Tuning a minibinder against an EF-Tu-like protein

Our target was the translation elongation factor EFTu/EF1A C-terminal domain-containing protein of Flavivirga eckloniae: MLLIKKEIIGKEIRVNLDVNLIWSGNIETGITKIEDTGGFEKYSKATWEEIDYKETPDLILVKAKLKMRSTAEGGRQTGFTSGLRPNHVFEYENKRIKGTWIGDIQFEGQELIMPGEERIVTVRFLFHTPIEQYLTIGRKWWLHEGARCTGEVEIIEIKLPTTKSKLY

We began with this 72-residue minibinder: MSFLRRVLLFGHFDEENFDDVLDERERALRDGDMDNDEGLLVLVMLFAHVDQNGFDKKYKQRILKLMRDVLR

At the site, the binder's short strand paired with the target strand around Thr100 and Ile102. Its first helix lay near target Phe40 and Arg85, its second along the target's tail at Leu167 and Tyr168, and its third and fourth across Ile4, Lys6, Trp23 and Ile27. All structures and binding changes came from computation, with nothing measured at the bench. Throughout, substituted residues are the binder's, and the partners they touch are the target's.

The first variant was His49Gln, in the third helix, where histidine rested against Thr100. It was predicted to be beneficial and became the incumbent. Glutamine formed a hydrogen bond to Asn87, suggesting that a flexible amide suited this polar spot.

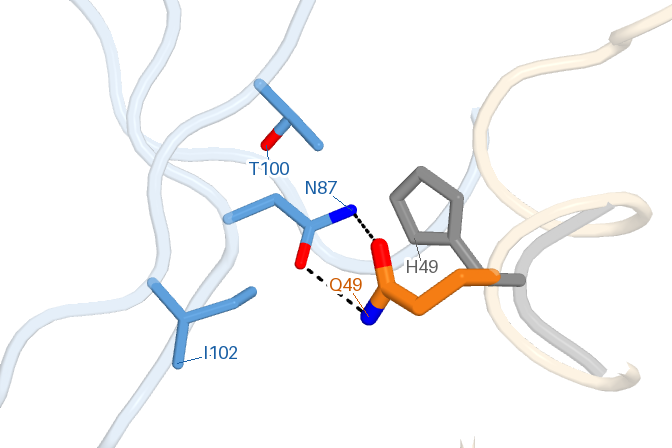
His49Gln beside target Asn87, Thr100 and Ile102, with the old side chain gray, the new one orange and target residues blue. Here and below, any dashes link polar atoms that lie close in one sampled model; the description keeps to bonds found in a majority of the models.

Next door, Ala48Lys replaced a small residue touching Glu35. The change was predicted to be neutral, so the incumbent stayed. Lysine made a salt bridge with Asp36, but such pairs often gain little once they have paid for displacing water.

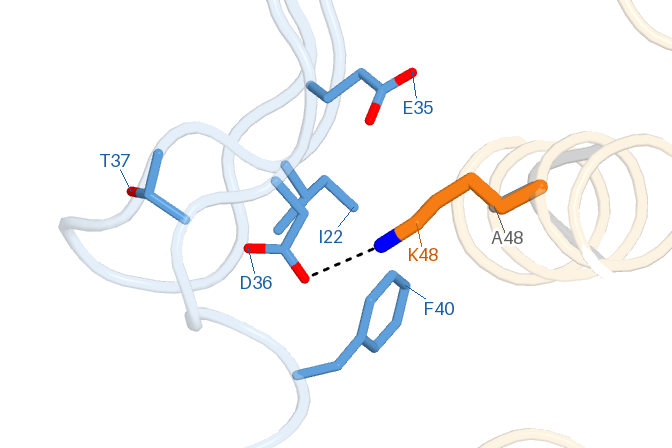
Ala48Lys with target Glu35, Asp36 and Phe40.

Met45Tyr/Asn53Ser altered two third-helix residues, the methionine contacting Thr37 and Phe40, the asparagine Thr100. The modelled interface deteriorated. Tyrosine kept only Phe40 and serine merely grazed Thr100, so either could have loosened the fit.

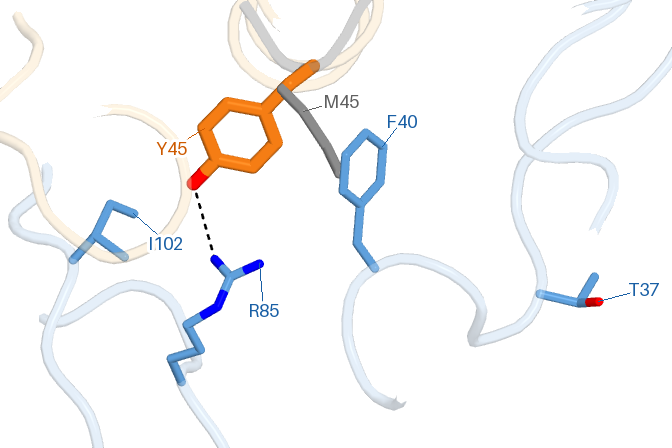
Met45Tyr with target Thr37, Phe40, Arg85 and Ile102.

In Glu38Asp/Gln49Ser, the glutamate had leaned on Ile4 and the glutamine had bonded to Asn87. This variant was predicted to bind much more weakly. Aspartate hardly reached Ile4 and serine found no lasting partner. Lost reach was the likely cause, though we could not divide the blame.

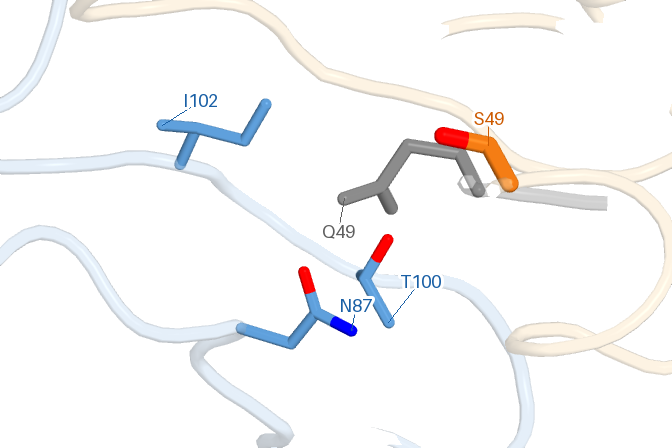
Gln49Ser with target Asn87, Thr100 and Ile102.

Glu24Val changed a second-helix residue that just brushed Leu167. It was predicted to be severely damaging. Valine brushed the same leucine, while binder His12 lost its hydrogen bond to Thr100. Valine's poor fit in helices may have contributed, since the local contacts explained little.

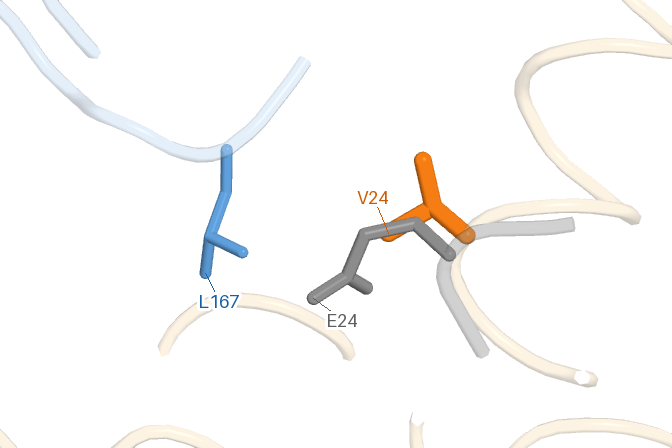
Glu24Val with target Leu167.

One turn away, Asp20Leu replaced an aspartate lying against Tyr168. The result was a poorer predicted binder. Leucine kept that contact, and the other contacts offered no explanation.

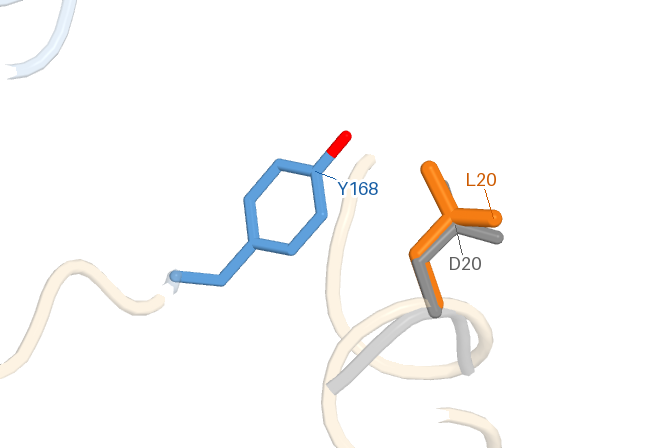
Asp20Leu with target Tyr168.

Phe10Tyr/His12Asn involved the strand and the loop before it. The phenylalanine nestled among Leu59, Arg124, Phe125 and Leu126, while the histidine touched Trp101 and bonded to the Thr100 backbone. The pair was predicted to be strongly deleterious, and the binder could not be placed reliably. An added hydroxyl might have been unwelcome in that largely hydrophobic pocket, or the histidine might have been missed.

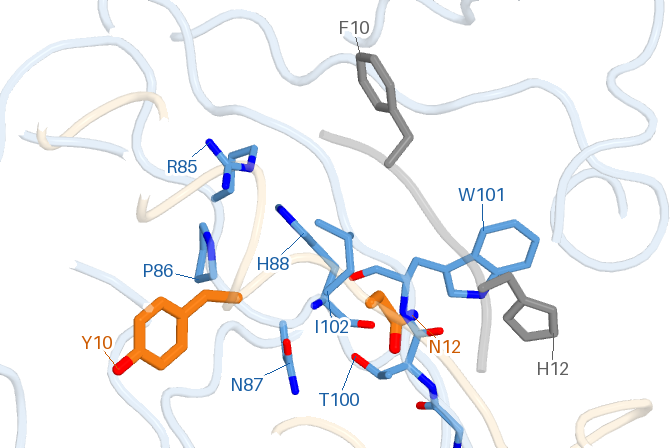
Phe10Tyr/His12Asn laid onto the earlier design's pose, with target Arg85 to His88 and Gly99 to Ile102.

With Leu4Glu/Gln52Lys, we changed a first-helix leucine in slight contact with Leu2 and a third-helix glutamine that touched Gly146 and bonded to Asn87. The modelled interface deteriorated sharply. Glutamate had no stable partner, lysine paired with Glu41, and the binder shifted, separating its Arg6 from Asp58 and its Phe10 from Leu59. The new salt bridge apparently could not offset those losses.

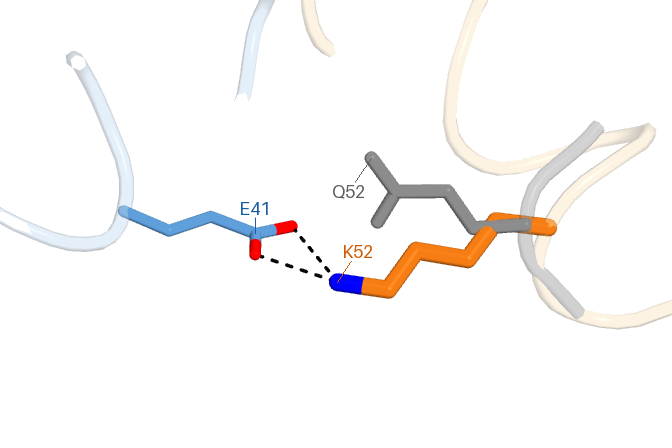
Gln52Lys with target Glu41, the old binder laid onto the new pose.

His12Met came next, replacing the strand residue that engaged Trp101 and the Thr100 backbone. It was predicted to bind more weakly. Methionine touched Trp101 and Pro130 but lacked the hydrogen bond, which suggested that hydrophobic contact alone was not enough here.

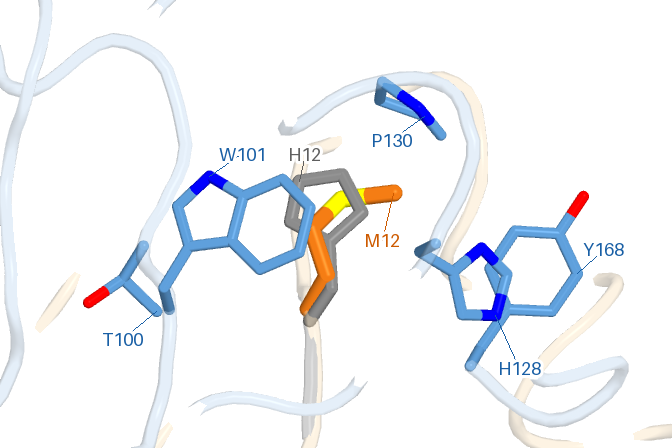
His12Met with target Thr100, Trp101 and Pro130.

Arg25Ile concerned a second-helix arginine at the fringe of Tyr168. It was a far poorer predicted binder. Isoleucine held no lasting contact, and binder Phe3 and Glu38 lost Leu167 and Ile4. A long, positive side chain may have suited the target's nearby terminal carboxylate.

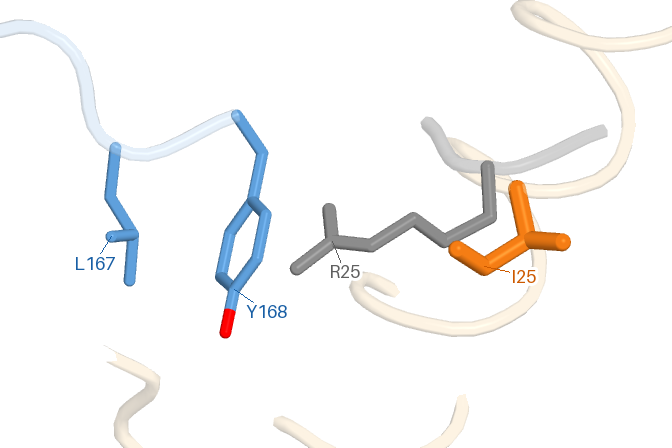
Arg25Ile with target Leu167 and Tyr168.

Phe10Tyr/His12Gly revisited the phenylalanine in the Leu59 pocket and the histidine beside Trp101. It was predicted to be highly damaging, with no trustworthy placement of the binder. Both Tyr10 variants behaved this way, whereas His12Met stayed docked. That cast suspicion on tyrosine, but it was never tested alone.

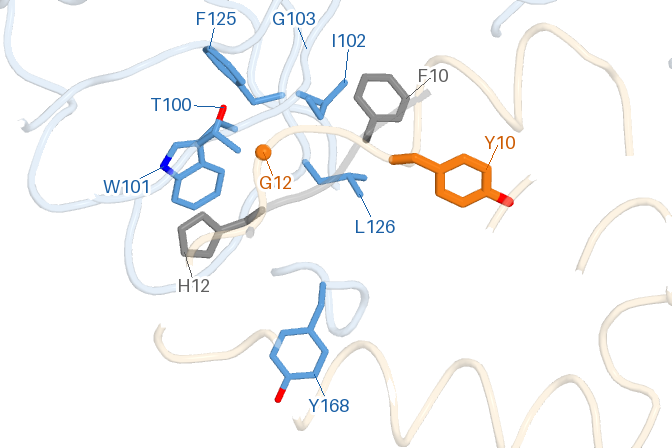
Phe10Tyr/His12Gly laid onto the earlier design's pose, with target Thr100 to Gly103, Phe125 and Leu126.

Asp37Glu/Phe47Leu fell in the third helix. The aspartate touched Ile4 and formed a salt bridge with Lys6, and the phenylalanine lay against Trp23 and Gly30. This variant was predicted to bind more tightly and became the incumbent, retaining Gln49. Glutamate preserved both contacts, leucine kept Trp23, and binder Lys60 now met Gly30, while binder Glu24 settled against Leu167. The helices may have seated better, but neither substitution could be credited alone.

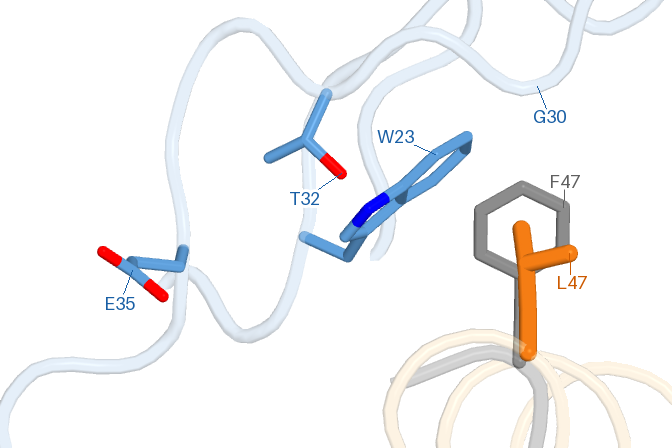
Phe47Leu with target Trp23, Gly30, Thr32 and Glu35.

On that background, Gln52Leu replaced a glutamine resting on Gly146. It was predicted to be markedly deleterious. Leucine still touched Gly146, but binder Leu8 lost Phe40 and binder Glu24 lost Leu167. A neutral polar group perhaps suited this spot near Asn87, which would also fit the lysine variant.

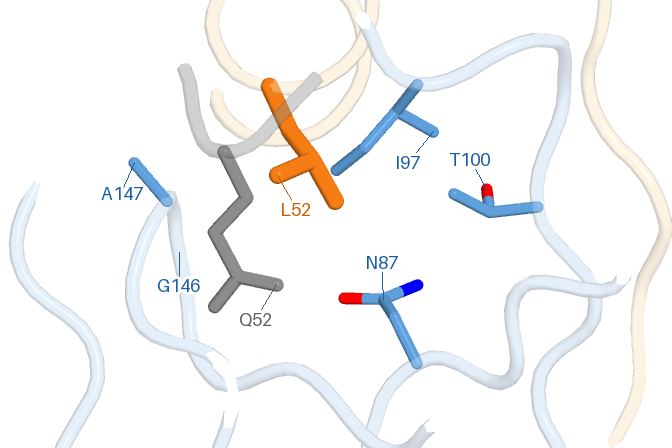
Gln52Leu with target Asn87, Gly146 and Ala147.

Leu8Arg/Arg68Tyr spanned the first and fourth helices. The leucine touched Phe40 and made a backbone hydrogen bond to Arg85, while the arginine lay along Ile27 and bonded to its backbone. The modelled interface deteriorated greatly. The binder moved, Arg8 had no stable partner, and Tyr68 met Ile8, Ile13 and Ile27 without the hydrogen bond. Placing a positive charge near Phe40 and Arg85 was one plausible cause, and losing the bond at 68 another.

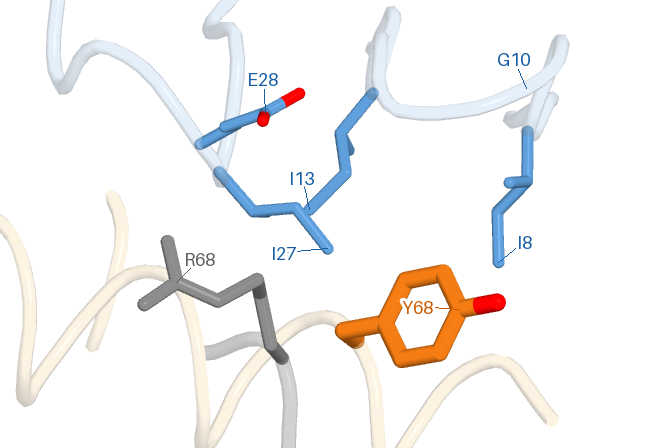
Arg68Tyr with target Ile8, Ile13, Ile27 and Glu28.

Glu24Asp shortened the side chain now lying against Leu167. It was a poorer predicted binder. Aspartate only skimmed Tyr168, and binder Asn17 lost that tyrosine. Taken with valine, this suggested that glutamate's length or helix preference mattered, beyond its charge.

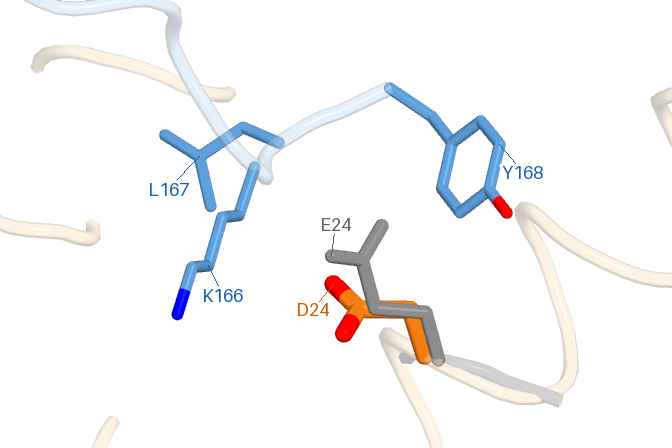
Glu24Asp with target Lys166, Leu167 and Tyr168.

Gly11Ala/Asn53Val changed a strand glycine paired with the Ile102 backbone and an asparagine loosely touching Asn87 and Thr100. It was predicted to bind far more weakly. The backbone bond survived and valine reached Ile97, but binder Leu4, Leu8 and Gln52 lost Leu2, Phe40 and Gly146. Crowding by the added methyl or the loss of the amide could each have been responsible.

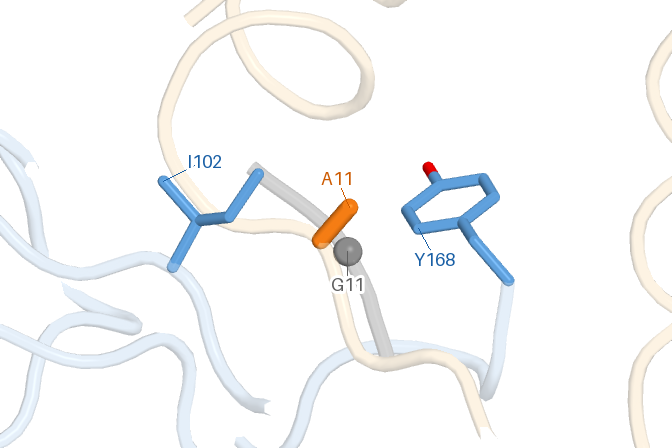
Gly11Ala with target Ile102 and Tyr168.

The best design overall therefore carried Asp37Glu/Phe47Leu/His49Gln. It was a much better predicted binder than the start, with a confidently modelled interface: MSFLRRVLLFGHFDEENFDDVLDERERALRDGDMDNEEGLLVLVMLLAQVDQNGFDKKYKQRILKLMRDVLR

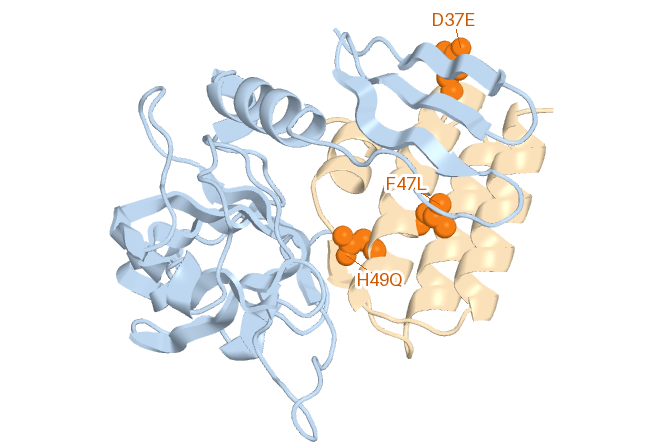
The final complex, with the target pale blue, the binder pale orange and side chains differing from the start as orange spheres.

So what did this target want? The predictions favored an intact strand at binder positions 11 to 13, paired with Thr100 and Ile102, with His12 supplying a hydrogen bond. Phe10 filled the neighboring hydrophobic pocket and Leu8 met Phe40, although those two and Gly11 were only changed in pairs. Binder Leu40, Leu41, Val44, Leu64 and Leu71, never varied, covered the surface around Val15, Leu17, Trp23 and Ile27, with Arg68 bonding to the Ile27 backbone.

Around that core, the predictions favored glutamine at 49 and 52 near Asn87 and Gly146, and the combination of Glu37 by Lys6 with Leu47 on Trp23. Along the target's tail they preferred Asp20, Glu24 and Arg25. They argued against swapping polar residues at the rim for hydrophobic ones, shortening side chains that had to reach, and counting on a new salt bridge to improve the design.